# Fitting a minibinder to a strand and its neighboring loops on an AlkB homolog

An exposed protein strand poses a double chemical problem: its backbone offers hydrogen bonds that demand precise alignment, while the side chains around it present an uneven mix of oily and charged surfaces. A 74-residue minibinder faced such a site, bordered by loops, on alpha-ketoglutarate-dependent dioxygenase alkB homolog 3 from Alteromonadaceae.

Target sequence: MNKQKIPLINASDPSQEEAVFILAMENAHVEYYPNWLSHKHAKSLMDYFIAQLQWQQPSITLYGQQRLIPRLQAWYGDPDSQYEYSRLVMQPLPWDIRLAKLKQACEQKCRARFNSVLANYYRHGRDSMGMHADNEPELGAQPIIASVSLGQTRRFTFKNIHTKETYKIGLEHGSLLVMKGDTQQHWHHGMNKSRTQTGPRLNFTFRHVTQKK

Starting binder sequence: LRRFEGQRPIPVIFRFNNGSSLRLILYYDRDTDSFFIRYLEYYDRDGRLREVRRDGNTIPARFLRFLERPRRRR

Here is the predicted structure of the unmutated complex.
Amino acid sequence: MNKQKIPLINASDPSQEEAVFILAMENAHVEYYPNWLSHKHAKSLMDYFIAQLQWQQPSITLYGQQRLIPRLQAWYGDPDSQYEYSRLVMQPLPWDIRLAKLKQACEQKCRARFNSVLANYYRHGRDSMGMHADNEPELGAQPIIASVSLGQTRRFTFKNIHTKETYKIGLEHGSLLVMKGDTQQHWHHGMNKSRTQTGPRLNFTFRHVTQKK
Amino acid sequence: LRRFEGQRPIPVIFRFNNGSSLRLILYYDRDTDSFFIRYLEYYDRDGRLREVRRDGNTIPARFLRFLERPRRRR
């Protein structure tokens, strides 16, 4: 045999949902599954979660002033999963049935357990998330984090803390992004405002919170 | 290639369900709306490097919508 067949790459083909893209980021492990949920299922979940989740817009102190966060949030999880995240201390709500099913699907894919989900609702392109890492002690040294996106594709930015290198990716409708390994120790991530990606987007970020004591 | 001069290379890794993988260095070609494969490594499912190609085929940009399309150098 003198020929090597290289598989066709088409991330827009739903039949390739069994493939994964690994982002070429130094000292990180980030996987992207562009067709993780079917478009029909993702739409059904989006409509349900917009209508049913208890969205709030808390304030944080920034530069000495109280500012509303530039998005809506809803926090769900096990009773013992509370902690401070991004300068907010919130009590998680009990699991919604469809959120719990989504959690279980993420657990199966990631071979991990999750007890917390932060839901973020970007109503339009002016909603955003500042650069940060998920490096709180309650998450452990090498957290596995599953991030599900529904609705408008939005540009997501990683920035290396040490080298300042950036990596940008469009998080598509029905996609799954998995961050693990040393990613949170070496990279910040966030979502800038956009004048072109203006439709509504939901994000569900599943984490495992360990209790101290 | 001179048509991509000044453009940052776009690294991406694609892992197939059988465990084999491609490591790619791409450049975006605005004229054809496609990614030019400047460099490709193919690893089998045991992690052994089986093939290296340079200046290979292209991938239509619609197949990799999640990748950023860099601006052309001025």

All structures and binding effects described here came from computation rather than measurement. Each step was built on and compared with the baseline, meaning the best design up to that point.

## Step 1: F66M

Binder Phe66, in a loop, packed against target Ala11, Phe21, Tyr32 and Ile169, and its backbone hydrogen-bonded to that of Gly170. With F66M, the binder ranked far below the baseline in predicted binding.

No reliable bound arrangement emerged, and the mutation was dropped. Methionine is hydrophobic too, but its flexible chain probably could not replace a broad, rigid ring.

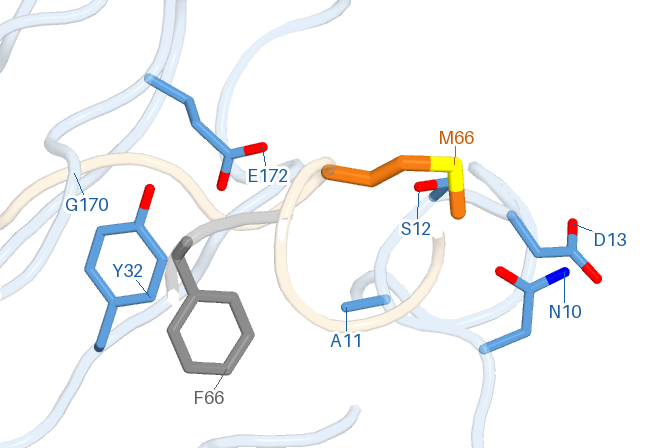
F66M laid onto the baseline pose, with the old side chain gray, the new one orange, and target residues including Ala11, Tyr32 and Gly170 blue. Here and below, any dashes link polar atoms that lie close in one sampled model; the text follows the consensus of the predictions, so the two can differ.

## Step 2: R15I

On the binder's first strand, Arg15 paired its backbone with target Val20, touched Val20 and Ile22, and formed a salt bridge with Glu31. Predicted affinity after R15I stood level with that of the baseline, which was retained.

Isoleucine preserved the backbone bond and packing without the salt bridge, suggesting that the charge pair contributed little.

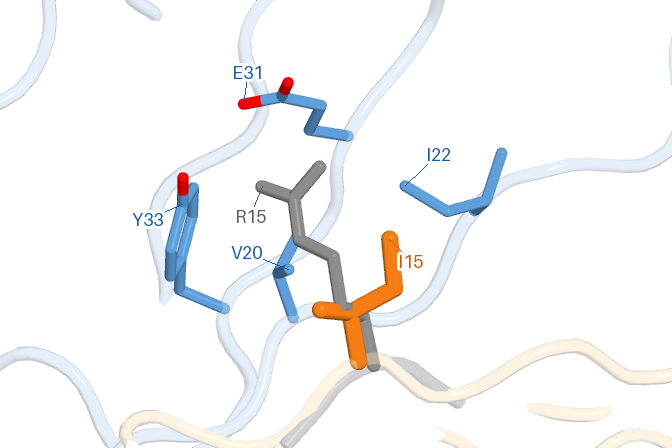
R15I beside target Val20, Ile22 and Glu31.

## Step 3: F66R

Arginine next replaced binder Phe66, the ring that rested against target Ala11, Phe21, Tyr32 and Ile169. When binding was computed for F66R, the result was a large loss relative to the baseline.

The variant could not be placed with confidence. Burying a charge among those side chains would be costly, although the similar result with methionine pointed to loss of the ring as the shared cause.

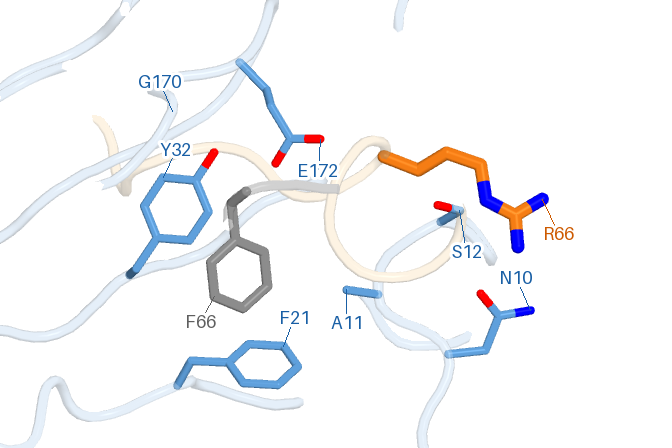
F66R overlaid on the baseline pose near target Ala11, Phe21 and Tyr32.

## Step 4: F14N/E51R/R65Y/F66S

Binder Phe14, on the first strand, contacted target Ile9, Ala19 and Phe21. The binder's fourth-strand Glu51 grazed target Gln4 and Ile6, its loop residue Arg65 grazed Ser12 and Glu172, and its Phe66 covered the patch around Tyr32. Against the target, F14N/E51R/R65Y/F66S was predicted to perform far worse than the baseline.

There was no dependable complex to inspect. Losing Phe66 may have been sufficient, so this step said little about the other mutations.

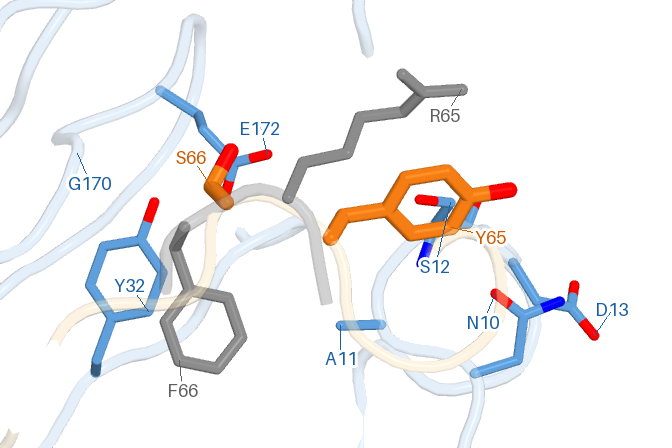
R65Y/F66S superimposed on the baseline pose near target Ser12, Tyr32 and Glu172.

## Step 5: F14N/L22P/L40V/R62K

Here binder Phe14 changed together with second-strand Leu22, which touched target Ile6 and Ile9; third-strand Leu40, which touched target Ile6; and loop residue Arg62, whose backbone bonded to target Ser12. What F14N/L22P/L40V/R62K did, basically, was reduce predicted binding sharply.

The binding mode was again uncertain, and the baseline stood. Proline lacks a backbone amide hydrogen and may have disrupted its strand, while asparagine removed hydrophobic surface, but neither effect was isolated.

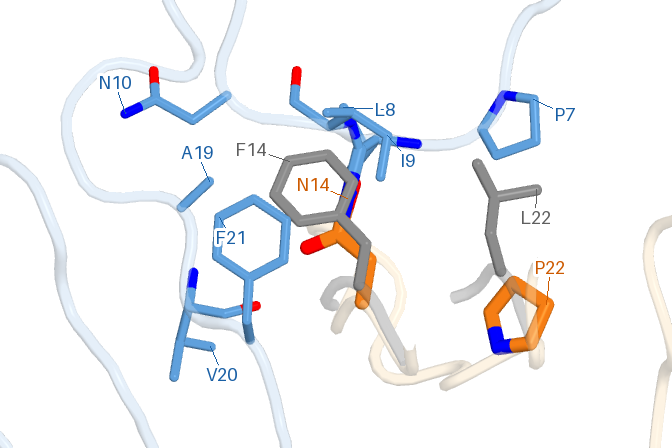
F14N/L22P with target Ile9, Ala19 and Phe21.

## Step 6: V12L

Binder Val12, on the first strand, only just reached target Phe21 and Ile22. With V12L, the design ranked above the baseline in predicted binding and became the new baseline.

Leu12 packed against target Phe21. Its extra carbon probably closed a gap, turning a glancing contact into useful hydrophobic burial.

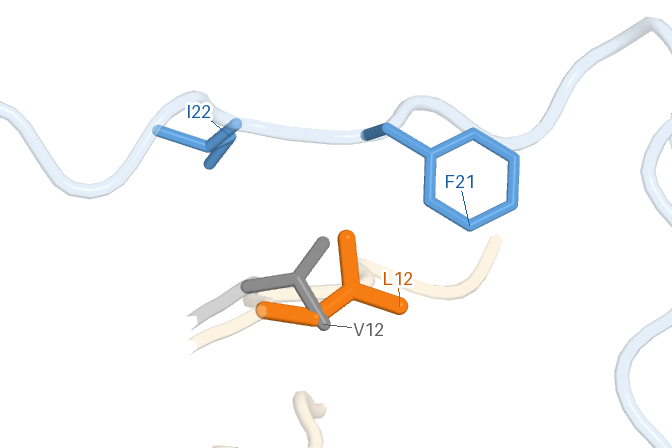
V12L next to target Phe21 and Ile22.

## Step 7: R8K

Binder Arg8 lay in a loop with no persistent target contact. Computed affinity after R8K stood level with that of the baseline, so the mutation was not kept.

Lysine found no steady partner either, although binder Arg53 gained a hydrogen bond to the backbone of target Gln4. Exchanging positive side chains at an unengaged position apparently mattered little.

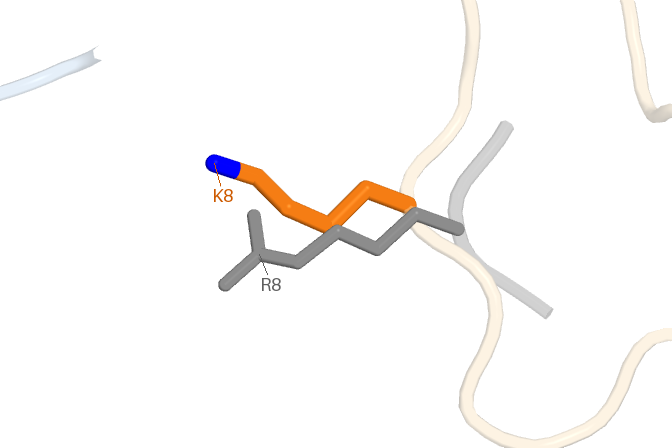
R8K, with no target residue close enough to be drawn.

## Step 8: I13V/N17V/F63L/E68K

Binder Ile13, on the first strand, paired with and packed against target Ile22. In the binder's loops, Asn17 touched target Glu18 and bonded to the Ala19 backbone, while Phe63 touched target Asn10 and shared a backbone bond with Ala11. Binder Glu68, also in a loop, contacted target Lys168 and formed a salt bridge with Arg155. Modelling the binding of I13V/N17V/F63L/E68K gave a large loss relative to the baseline.

The variant had no trustworthy placement and was discarded. Reduced packing or a positive charge facing basic target residues could have contributed.

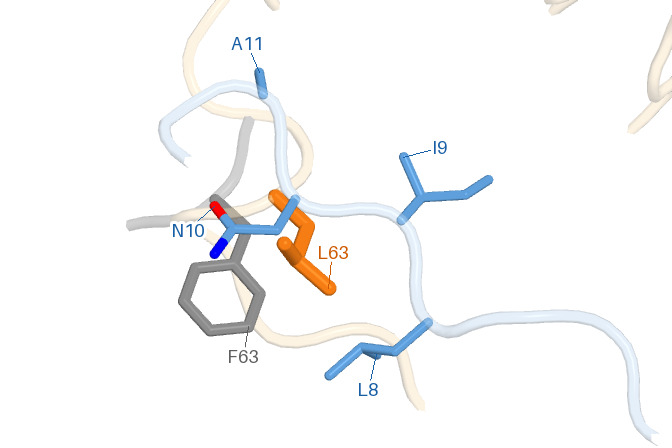
F63L laid onto the baseline pose beside target Ile9, Asn10 and Ala11.

## Step 9: R8K/F14I/N17P/F63N

This step changed the binder's unengaged Arg8, its Phe14 against target Ile9, Ala19 and Phe21, its Asn17 beside target Glu18 and Ala19, and its Phe63 along target Asn10 and Ala11. Against the target, R8K/F14I/N17P/F63N was predicted to perform far better than the baseline, and all four mutations joined V12L.

Binder Lys8 now hydrogen-bonded to the backbone of target Thr166, Ile14 packed against target Ile9 and Phe21, and Pro17 rested on target Glu18 and Ala19. Binder Asn63 kept its predecessor's contacts and added a hydrogen bond to the target's Ile9 backbone. Elsewhere, binder Pro11 gained backbone pairing with target Ala24 and contact with Tyr167, while binder Glu68 lost its salt bridge.

Isoleucine favors strands and proline stiffens loops, so the binder may have aligned more closely with the target. No single mutation could be credited.

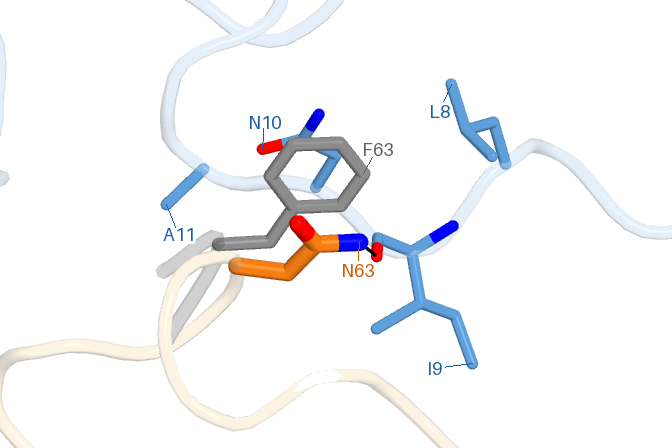
F63N alongside target Ile9, Asn10 and Ala11.

## Step 10: L24Y/Y42L/N63L/E68W

The binder's second-strand Leu24 grazed target Ile9, and its third-strand Tyr42 bonded to target Gln4 while covering Ile6 and Pro7. Binder Asn63 lay along target Ile9 to Ala11, and binder Glu68 touched target Lys168. In essence, L24Y/Y42L/N63L/E68W reduced predicted binding, and the baseline remained.

The binder shifted. Its Tyr24 made only marginal contact, Leu42 disengaged, and Leu63 touched target Ile9 without the former hydrogen bonds. Binder Trp68 reached target Arg155, Lys168 and Gln197, apparently without offsetting those losses.

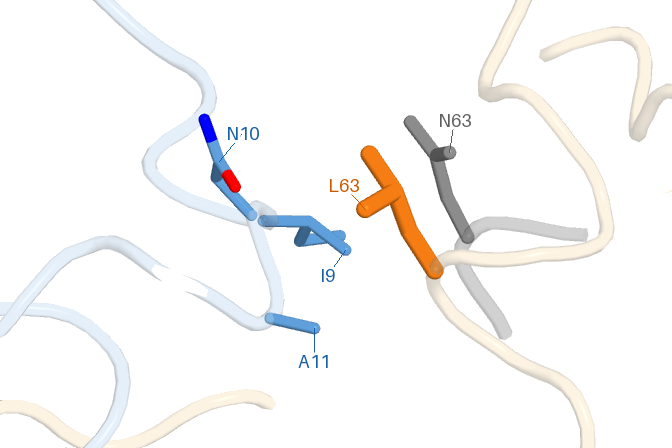
N63L near target Ile9, Asn10 and Ala11.

## Step 11: R53L

Binder Arg53, on the fourth strand, brushed target Ile6. With R53L, the design ranked alongside the baseline in expected binding and was not adopted.

Binder Leu53 and Glu51 now packed against target Ile6. Because other binder residues already covered it, further contact may have added little.

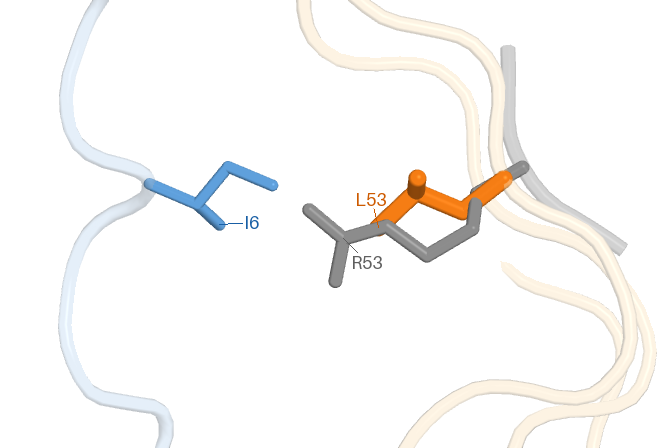
R53L beside target Ile6.

## Step 12: N63W

Binder Asn63 touched target Asn10 and hydrogen-bonded to the backbones of Ile9 and Ala11. Modelled affinity after N63W stood level with that of the baseline, so asparagine stayed.

Tryptophan lost the Ile9 bond but kept the other contacts, and binder Lys8 gained a salt bridge with target Glu165. Tolerance of such different side chains suggested that backbone pairing mattered more here than size.

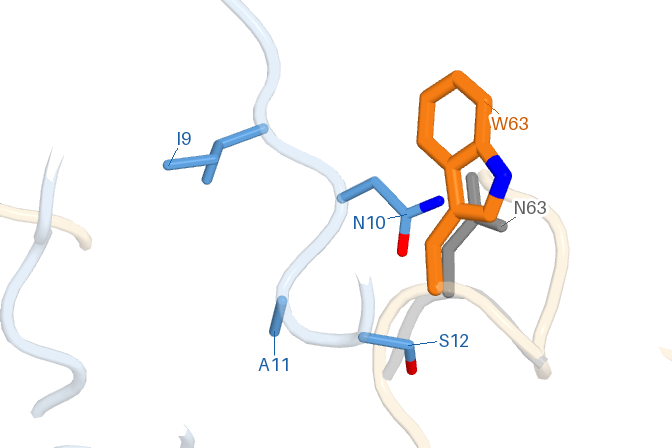
N63W with target Ile9, Asn10, Ala11 and Ser12.

## Step 13: L22E/R50Q/R53I/E68W

Binder Leu22 lay against target Ile6 and Ile9. On the binder's fourth strand, Arg50 had no stable target partner and Arg53 skimmed target Ile6, while binder Glu68 touched target Lys168. When binding was computed for L22E/R50Q/R53I/E68W, the result was a large loss relative to the baseline.

The binder moved, leaving its Glu22 scarcely in contact and its Gln50 and Ile53 unengaged, though Trp68 met target Arg155 and Lys168. Placing a carboxylate against isoleucines was a plausible cause, but it was not tested alone.

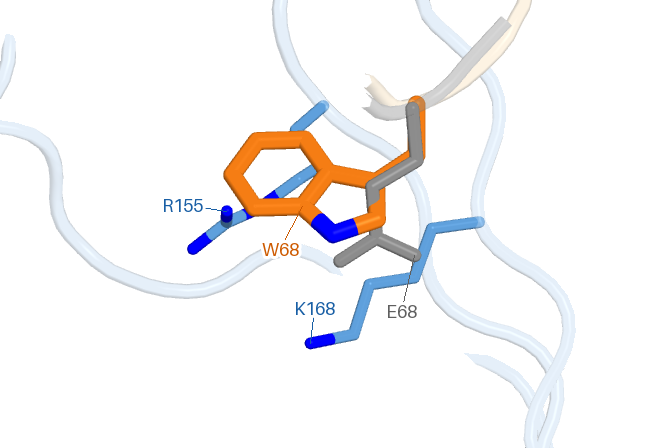
E68W beside target Arg155 and Lys168.

## Step 14: L64Q

Binder Leu64, in a loop, nestled against target Ile9 and Phe21. The L64Q variant was predicted to perform far worse against the target than the baseline.

Glutamine bonded to the target's Ile9 backbone and touched Ala11, but gave up leucine's packing. The new hydrogen bond probably could not repay the lost hydrophobic burial and the cost of stripping water from an amide.

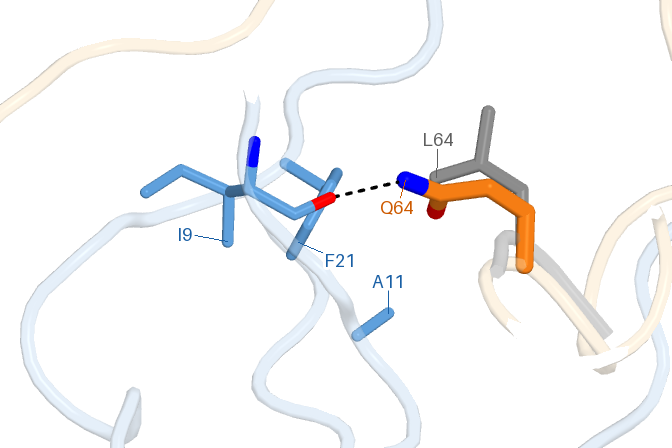
L64Q among target Ile9, Ala11 and Phe21.

## Step 15: I59L

Binder Ile59, on the fifth strand, contacted target Ile9. What I59L did was reduce predicted binding, leaving the baseline in place.

Leucine still touched Ile9, so the local contacts did not explain the result. Its different branching may have subtly altered the fit, since binder Pro11 lost its backbone pairing with target Ala24.

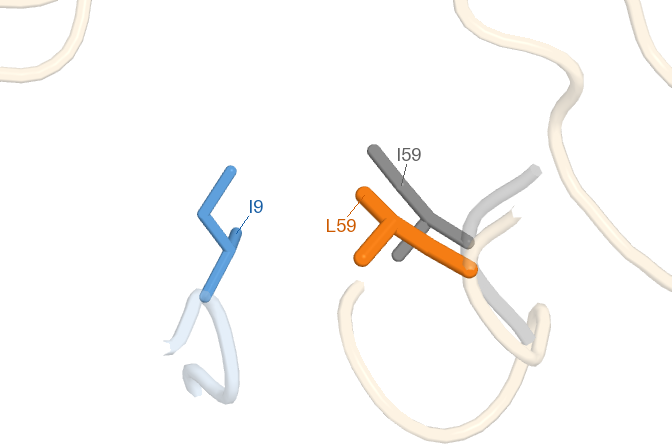
I59L next to target Ile9.

## The final design and the site's preferences

The best design overall came from step 9. It carried R8K/V12L/F14I/N17P/F63N, had a confidently modelled interface, and ranked far above the start in predicted binding.

Final binder sequence: LRRFEGQKPIPLIIRFPNGSSLRLILYYDRDTDSFFIRYLEYYDRDGRLREVRRDGNTIPARNLRFLERPRRRR

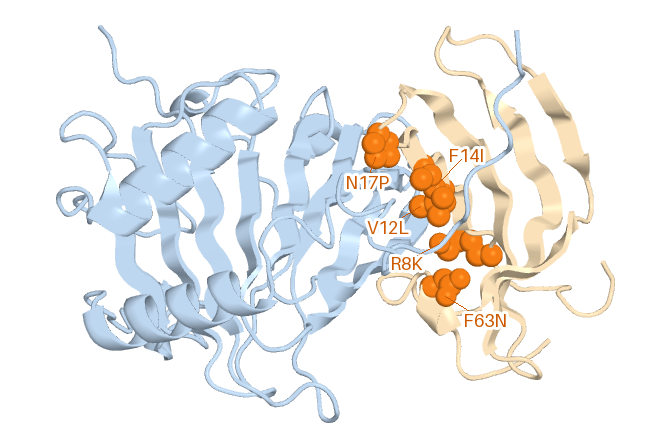
The final complex, with the target pale blue, the binder pale orange, and side chains that differ from the start as orange spheres.

The predictions favored a binder strand, positions 11 to 15, paired with the target backbone from Val20 to Ala24 and flanked by hydrophobic packing. They preferred binder Phe66 against target Phe21, Tyr32 and Ile169, binder Leu64 and Leu12 against target Phe21, and isoleucine over leucine at binder position 59. Binder Lys8, Ile14, Pro17 and Asn63 were favored as a group. Binder Leu22, Leu40 and Tyr42 covered target Ile6, although they were only varied in combinations.

Binder position 15 tolerated isoleucine, 53 leucine, and 63 tryptophan with its backbone pairing intact. The predictions argued most clearly against removing the ring at 66 or making 64 polar, and more tentatively against asparagine at 14 and proline or a negative charge at 22.